# An antibody Fv against a TfoX N-terminal domain

The surface this antibody covered was a mixed one: two helical stretches, a short strand and an exposed acidic loop. It belonged to our target, a TfoX N-terminal domain-containing protein from Microbacterium. Every structure here was computed, and every effect came from a model's assessment of the interface, not from measurement.

The target: MAYDEELADRIRAYAPVSDDATEMKMFGGIAWMLRGHMYAGITRSSLMVPVGRDGMDEAIARGAKPMTMGSKTMAGFVTVDDPTDEQLAEWIGASVERVAQLPPKEKNPKRATA

The starting Fv: VH: DVQLQESGPGLVKPSQSLSLTCSVTGYSITSPSAINWIRQFPGNKLEWMGYISKQGRTRYNPSLKNRVSITRDTSKNQFFLKLNSVTAEDTARYYCTRTRFDPDYWGQGTLVTVSA VL: DIVMTQSQKFMSTSVGDRVSITCKASQNILKNLAWYQQKPGQSPKLLIYSASKRYTGVPDRFTGSGSGTDFTLTINNMKSEDLADYFCQQSLATPLTFGAGTKLELK

The two are predicted to dock like this:
């Protein structure tokens, strides 16, 4: 399988400790999901993060690149090459925070009420 | 409605292994659950020991250095903690927890004393 | 590991007071901070998650604030049932880590 497994282990340190967190294969690599929303992934050997269309300009100013698949730019997604641990914390932490505000997107949407 | 209950021996001798069971009950018991193990020492210090995800992936506190393993029996919605080579410093109350964002469902905890 | 520091181990207070308990993280954790209350003989109970969001059933006299490295739990109009240990916890990265706790006592 052709994704950077060392990067994946580093990303896992920032994965939410939650009933609603999973990993799955996506984009020819691996993706991390919270309540059915992707918050991080690996495309080839780069960190991939959804930042939303409104977050693109800020993300690019911070040194991320727009994600492309072939000739298409994937709106609302950026990549970060060779991320440092500080960058992983910042990018993944912000993405998790944004995704956690979204309504659940799953076939099995059980919620704790307490 | 979700309940967690820890069980196991309350007394363990030094150098032996500590083994605990977490039983999860409630209306959601047909789905695999993700579980943390957290212990509280005398003096109230809390330590996260590790986690097993719904997909069975484990993450452990590096401070426990390969002494810890977390496993599960998804057919019974039971989760197991094993801690090897215990010393008196492992005396603590052991909790299993479930988490939506942060640990929000805690078991009652079970006291484990490590003594000769 | 991300170290969580609660600089006050004990705080003396009176019923009716406004009490603020602080927690400092050793690095930027954004808003990935939870507060717990623990009474004698009980499990910790989640009060605040995401730095400022009250967990279901928590009275509105409990408020959380802060982001980054400096966080505060405030209890307005302190009641006798609020005498407990209070712990902060970061959830940015594993291992999850807790502060050493702050015990509220009556003056």
């Amino acid at each position: 399988m052709a994704y950077d497994e060392e990067l994946a282990d580093r990303i896992r340190a920032y994965a939410p400790v939650s009933d609603d967190a999973t990993e799955m294969k996506m984009f020819g690599g691996i993706a991390w999901m919270l309540r059915g929303h992707m918050y991080a992934g690996i495309t080839r050997s780069s960190l991939m993060v959804p930042v939303g269309r409104d977050g693109m300009d800020e993300a690019i100013a911070r040194g991320a690149k727009p994600m492309t698949m072939g000739s298409k730019t994937m709106a609302g997604f950026v990549t970060v090459d060779d991320p440092t641990d500080e960058q992983l914390a910042e990018w993944i932490g912000a993405s998790v925070e944004r995704v956690a505000q979204l309504p659940p997107k799953e076939k099995n949407p059980k919620r704790a009420t307490a | 409605d979700v309940q967690l209950q820890e069980s196991g021996p309350g007394l363990v001798k030094p150098s032996q292994s500590l083994s605990l069971t977490c039983s999860v009950t409630g209306y959601s018991i047909t789905s695999p659950s993700a579980i943390n193990w957290i212990r509280q020492f005398p003096g109230n210090k809390l330590e996260w020991m590790g986690y097993i995800s719904k997909q069975g992936r484990t993450r452990y506190n590096p401070s426990l250095k390969n002494r810890v393993s977390i496993t599960r029996d998804t057919s019974k919605n039971q989760f197991f903690l094993k801690l090897n080579s215990v010393t008196a410093e492992d005396t603590a109350r052991y909790y299993c927890t479930r988490t939506r964002f942060d640990p929000d469902y805690w078991g009652q905890g079970t006291l484990v004393t490590v003594s000769a | 590991d991300i170290v969580m520091t609660q600089s006050q181990k004990f705080m003396s207070t009176s019923v009716g007071d406004r009490v603020s308990i602080t927690c400092k993280a050793s690095q930027n954790i954004l808003k990935n901070l939870a507060w717990y209350q623990q009474k004698p003989g009980q499990s910790p109970k989640l009060l605040i998650y995401s730095a400022s969001k009250r967990y279901t059933g928590v009275p509105d006299r409990f408020t959380g604030s802060g982001s980054g490295t400096d966080f505060t739990l405030t209890i307005n109009n302190m009641k006798s049932e609020d005498l407990a240990d209070y712990f902060c916890q970061q959830s940015l990265a594993t291992p999850l880590t807790f502060g050493a706790g702050t015990k509220l006592e009556l003056k």

HC and LC mark the antibody's heavy and light chains, each numbered sequentially; residues without a chain label are the target's. In each round a script made swaps in the incumbent, the best design so far.

## HC Q55S + HC Y105V

We begin in CDR-H2, where HC Q55 lay against T22 and hydrogen-bonded to the E23 backbone. HC Y105 had no lasting contact. Against the target, the pair made for a much worse predicted binder. Neither new residue held a contact, and serine was probably too short to reach the strand.

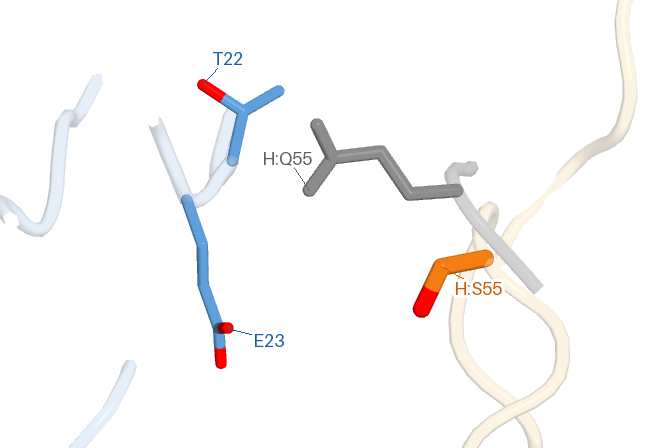
HC Q55S beside T22 and E23, with the old side chain gray, the new one orange and target residues blue. Only one of the repeated predictions is pictured each time, with dashes for its possible hydrogen bonds; only those that persist from model to model count as bonds in the text.

## HC R57I + HC T99S

HC R57 formed a salt bridge with E23 but also pressed against the like-charged R12. HC T99 rested on V17 and S18 and shared a backbone hydrogen bond with D19. Per the model, these swaps boosted affinity, giving us a new incumbent.

HC I57 touched only E23, while HC S99 kept the D19 bond and added one to the V17 backbone. Relief from repulsion, the extra bond, or both may have outweighed the lost salt bridge.

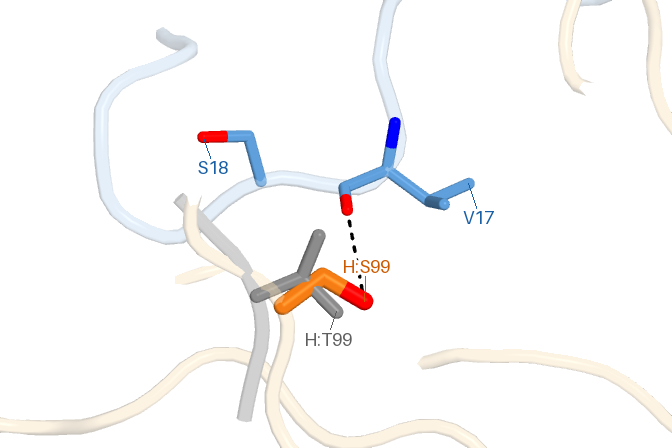
HC T99S with V17 and S18.

## HC S33Y + HC R100Y

HC S33 grazed D19, and HC R100 made a backbone hydrogen bond to S18. The model said these swaps weakened the interface. HC Y33 still only grazed D19; HC Y100 kept the bond and reached R35 and R111. Perhaps losing a positive charge beside the acidic loop cost more than that packing returned.

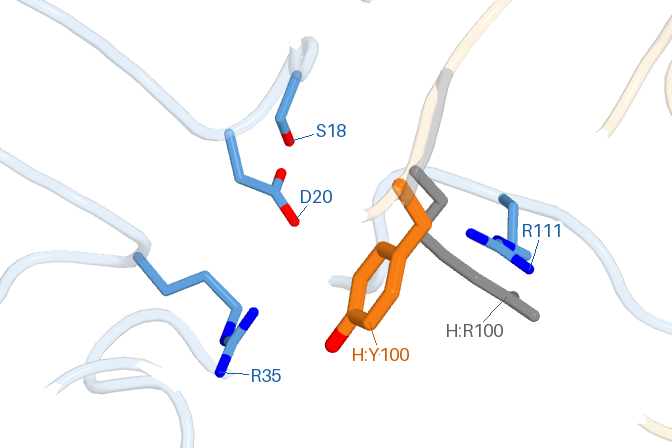
HC R100Y with S18, D20, R35 and R111.

## HC I57V + HC S99K

HC I57 sat against E23, and HC S99 bonded to the backbone at V17 and D19. Benchmarked against the incumbent, this variant ranked far lower for predicted binding. The model could not place it confidently. Lysine may have crowded the loop, though the shorter valine could also have mattered.

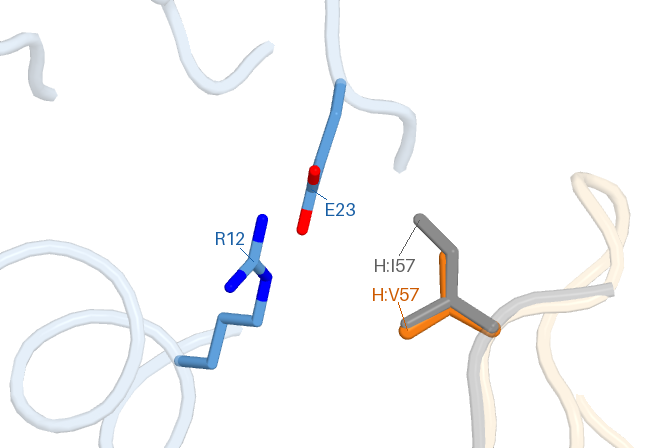
HC I57V laid onto the earlier pose, with R12 and E23.

## HC A34K + HC Q55N

HC A34 made a backbone hydrogen bond to D19, while HC Q55 lay along T22 and E23, bonding to the latter's backbone. The prediction classed this mutant as strongly affinity-reducing. No reliable pose emerged. Lysine may not have fitted in alanine's space, and asparagine may have fallen short of the strand.

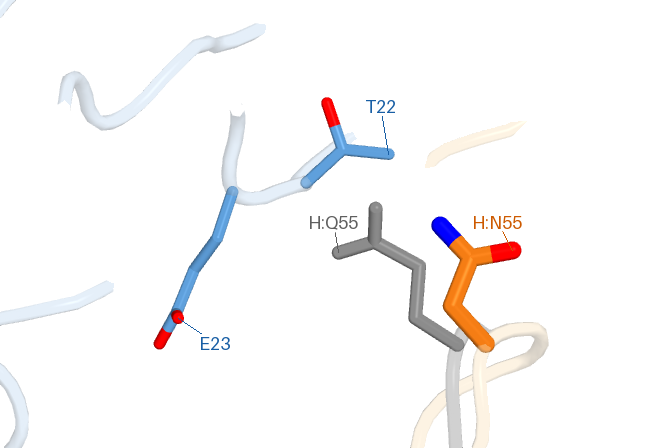
HC Q55N laid onto the earlier pose, with T22 and E23.

## LC L92I + LC T94W

Over in CDR-L3, LC L92 leaned on Y14, and LC T94 hydrogen-bonded to the A13 backbone through both its backbone and its side chain. These swaps made for a far worse predicted binder, with no dependable pose. Tryptophan lacks threonine's hydroxyl, which offered one possible explanation.

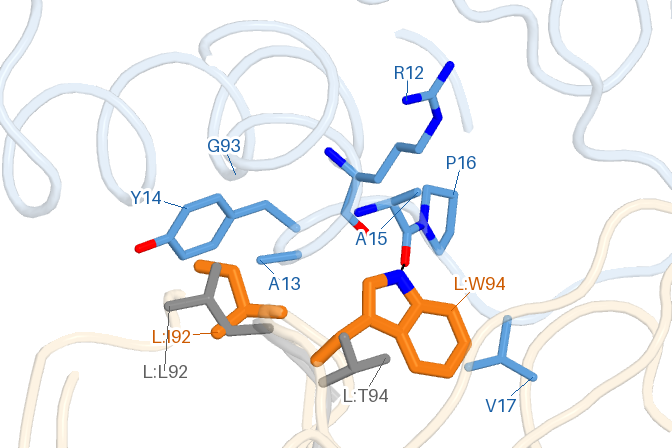
LC T94W + LC L92I with the stretch from R12 to V17, and G93.

## HC R59P + LC T94H

HC R59 rested against R12, and LC T94 gripped the A13 backbone. Per the model, the pair lowered affinity. The antibody took a different pose, with HC P59 on A13 and Y14, and LC H94 on Y14. That packing apparently did not replace the vanished hydrogen bonds.

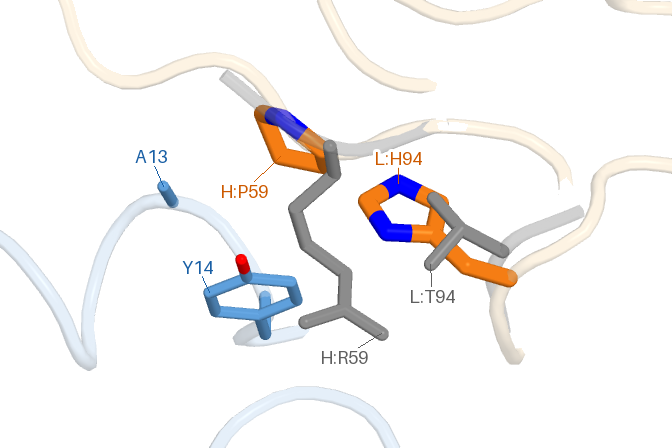
HC R59P + LC T94H with A13 and Y14, the old binder laid onto the new pose.

## HC Q55E + LC L30I

HC Q55 held the strand at T22 and E23, while LC L30 covered the helix at G93 and A94. The model said these swaps greatly weakened the interface.

Yet HC E55 kept the backbone bond, losing only its packing on E23, and LC I30 added E90. The contacts hardly explained so large a fall, though a new negative charge beside E23 was a plausible cause.

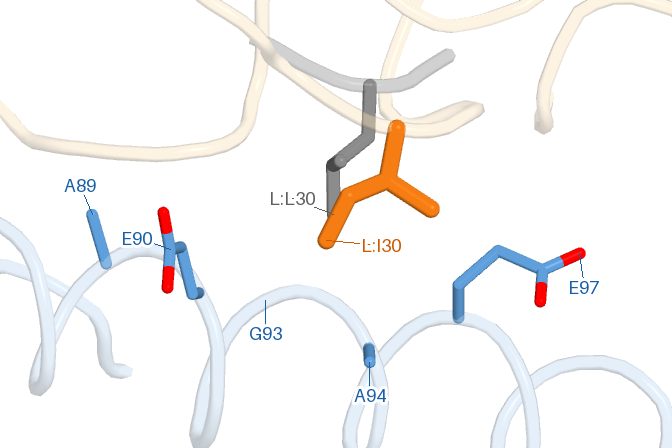
LC L30I with A89, E90, G93, A94 and E97.

## HC R59M + LC T94V

Again the starting contacts were HC R59 on R12 and LC T94 on A13. Beside the incumbent, this variant ranked far lower for predicted binding, and its placement was uncertain. Valine has threonine's shape without its hydroxyl, which pointed to that hydrogen bond, although methionine might have shared the blame.

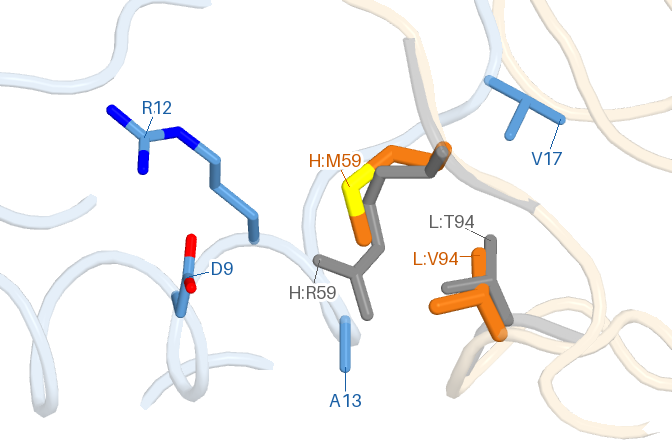
HC R59M + LC T94V laid onto the earlier pose, with D9, R12, A13 and V17.

## HC S33Y + LC L30F

HC S33 brushed D19, and LC L30 lay over G93 and A94. The computed verdict was affinity-reducing. HC Y33 gained nothing, and LC F30 traded A94 for E90. Elsewhere, HC R98 lost its packing on D19 and HC S99 its bond to V17, suggesting that added bulk had disturbed the grip on the loop.

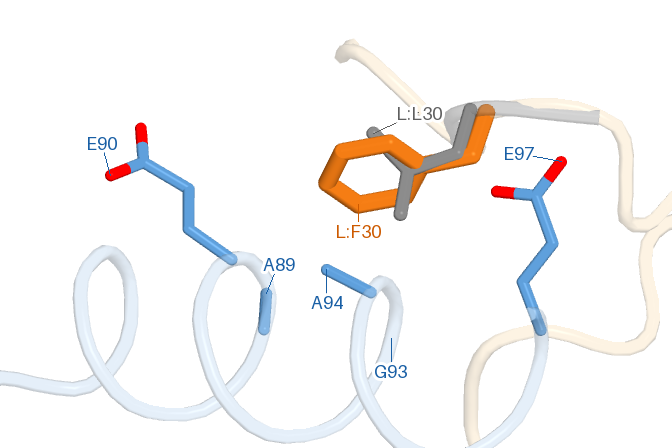
LC L30F with A89, E90, G93, A94 and E97.

## HC S99D + LC L30F

HC S99 bonded to V17 and D19, with LC L30 on G93 and A94. Against the target, the pair made for a worse predicted binder. LC F30 kept both contacts and added E90, but HC D99 lost the V17 bond and HC R98 stopped packing on D19. Aspartate was probably a poor neighbour for an acidic loop.

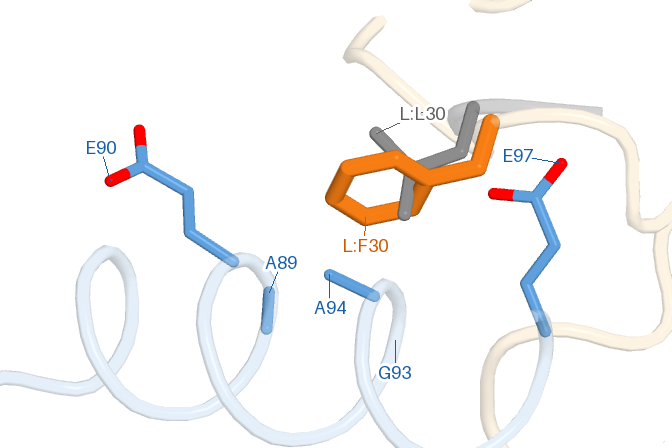
LC L30F with A89, E90, G93, A94 and E97.

## HC R59I + LC L92K

HC R59 lay against R12, and LC L92 against Y14. Per the model, these swaps sharply lowered affinity. Without a trustworthy pose, we had no contacts to explain why.

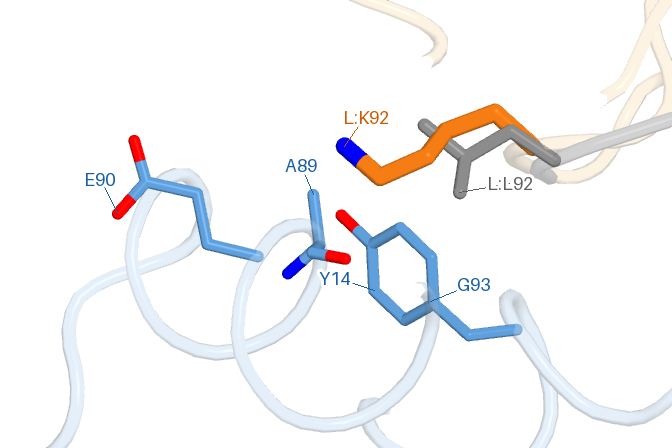
LC L92K laid onto the earlier pose, with Y14, A89, E90 and G93.

## HC I57E + HC R59W

These CDR-H2 neighbours touched E23 and R12, respectively. The model said that swapping them severely weakened the interface, and it found no convincing pose. Glutamate could have repelled E23, and tryptophan could have crowded the helix.

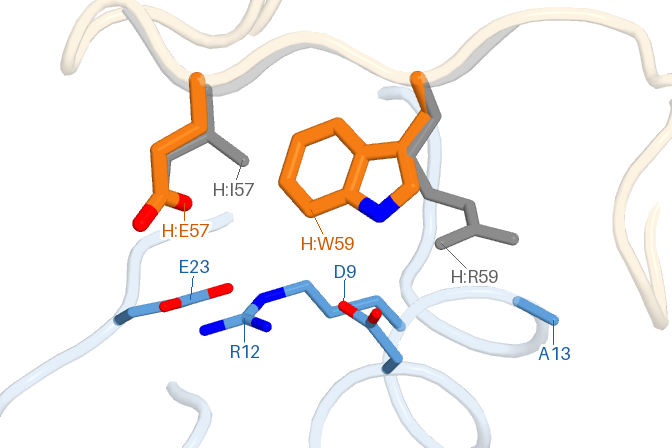
HC R59W + HC I57E laid onto the earlier pose, with D9, R12, A13 and E23.

## HC S99M + LC A93R

HC S99 bonded to V17 and D19, and LC A93 touched Y14. Compared with the incumbent, the variant ranked lower for predicted binding. LC R93 stayed on Y14, and HC R59 even gained a salt bridge with D9. HC M99 kept the D19 bond but merely packed on V17, so the missing hydrogen bond may have been the cost.

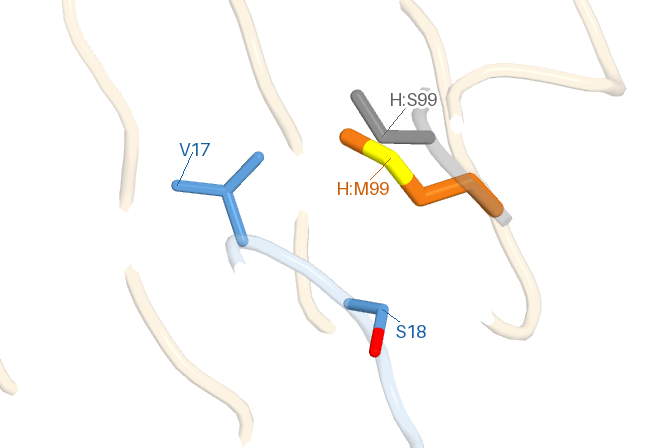
HC S99M with V17 and S18.

## HC K54F + LC T94A

HC K54 skimmed D19, while LC T94 held the A13 backbone. This mutant was predicted to be strongly affinity-reducing, and no pose was credible. It had shed both the threonine hydroxyl and a positive charge near the acidic loop; either might have mattered.

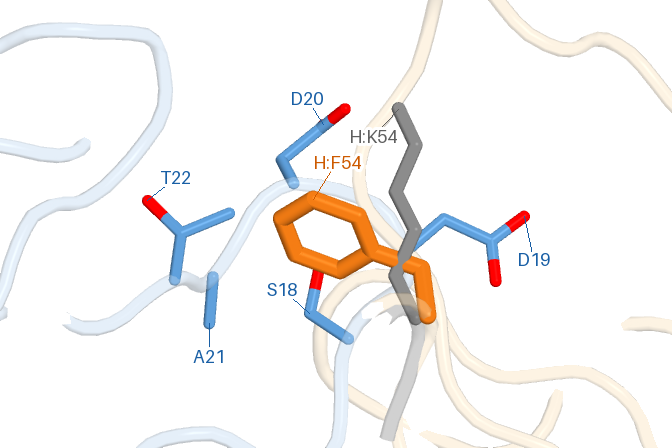
HC K54F laid onto the earlier pose, with the stretch from S18 to T22.

## LC K31R + LC N32Q

In CDR-L1, LC K31 just brushed E97, and LC N32 had no lasting contact. Against the target, these swaps made for a better predicted binder, which became the incumbent.

LC R31 made a backbone hydrogen bond to E97. LC Q32 bonded to the G93 backbone and lay against E97. LC L30 now reached E97 too, and HC F101 gained R35 and A100. Glutamine's extra reach may have helped seat the helix, but neither swap was tested alone.

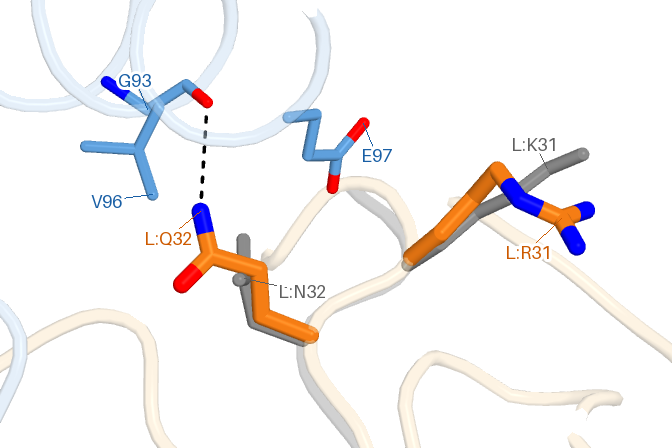
LC N32Q + LC K31R with G93, V96 and E97.

## HC S33N + LC L92W

HC S33 grazed D19, and LC L92 now only lightly touched A13, Y14, A89 and G93. Per the model, the pair greatly lowered affinity.

HC N33 stayed marginal, LC W92 settled on A89 and G93, and LC R31 gained a salt bridge with E97. However, HC F101 lost R35 and A100, and LC L30 lost G93. The large ring may have pushed those neighbours off the target.

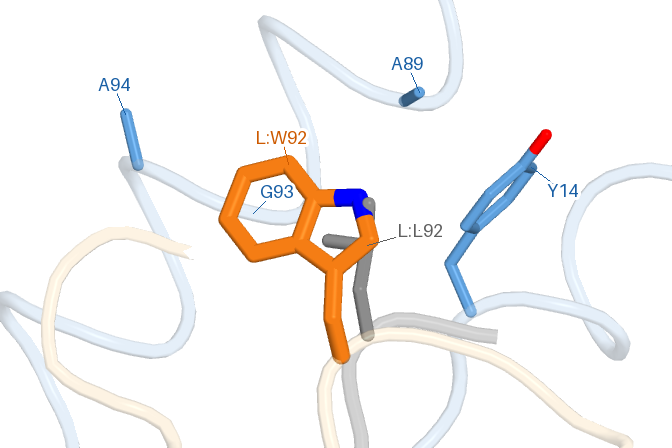
LC L92W with Y14, A89, G93 and A94.

## What this target wants

The best design carried HC R57I + HC T99S + LC K31R + LC N32Q. Its predicted binding ranked far above the start, with a confidently modelled interface.

Its sequence: VH: DVQLQESGPGLVKPSQSLSLTCSVTGYSITSPSAINWIRQFPGNKLEWMGYISKQGITRYNPSLKNRVSITRDTSKNQFFLKLNSVTAEDTARYYCTRSRFDPDYWGQGTLVTVSA VL: DIVMTQSQKFMSTSVGDRVSITCKASQNILRQLAWYQQKPGQSPKLLIYSASKRYTGVPDRFTGSGSGTDFTLTINNMKSEDLADYFCQQSLATPLTFGAGTKLELK

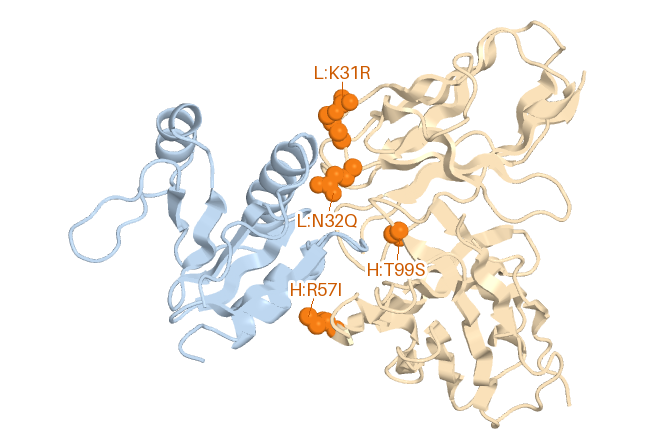
The final complex, target pale blue and binder pale orange, with side chains changed from the start as orange spheres.

Because swaps always came in pairs, lessons about single positions remained inferences. At the loop from V17 to D20, the predictions favored small residues at HC A34 and HC S99, hydrogen-bonding at close range, with HC R98 and HC R100 forming salt bridges to D19 and D20. HC Y51 and LC L96 covered V17.

Along the strand, they favored the long, neutral amide of HC Q55 and an uncharged HC I57. On the first helix, they favored keeping HC R59 against R12, the small LC A93 against Y14, and the hydroxyl of LC T94 on the A13 backbone. On the other helix, they favored LC L30 over G93 and A94, long polar side chains at LC R31 and LC Q32, and HC F101 spanning A100 and nearby R35.

What they disfavored were designs that put acidic residues beside D19 or E23, shortened HC Q55, replaced LC T94 or HC R59, or added bulk at HC A34, HC S99, LC L30 or LC L92. Extra packing repeatedly failed to help; the predictions favored a close fit that kept its hydrogen bonds to the target's backbone.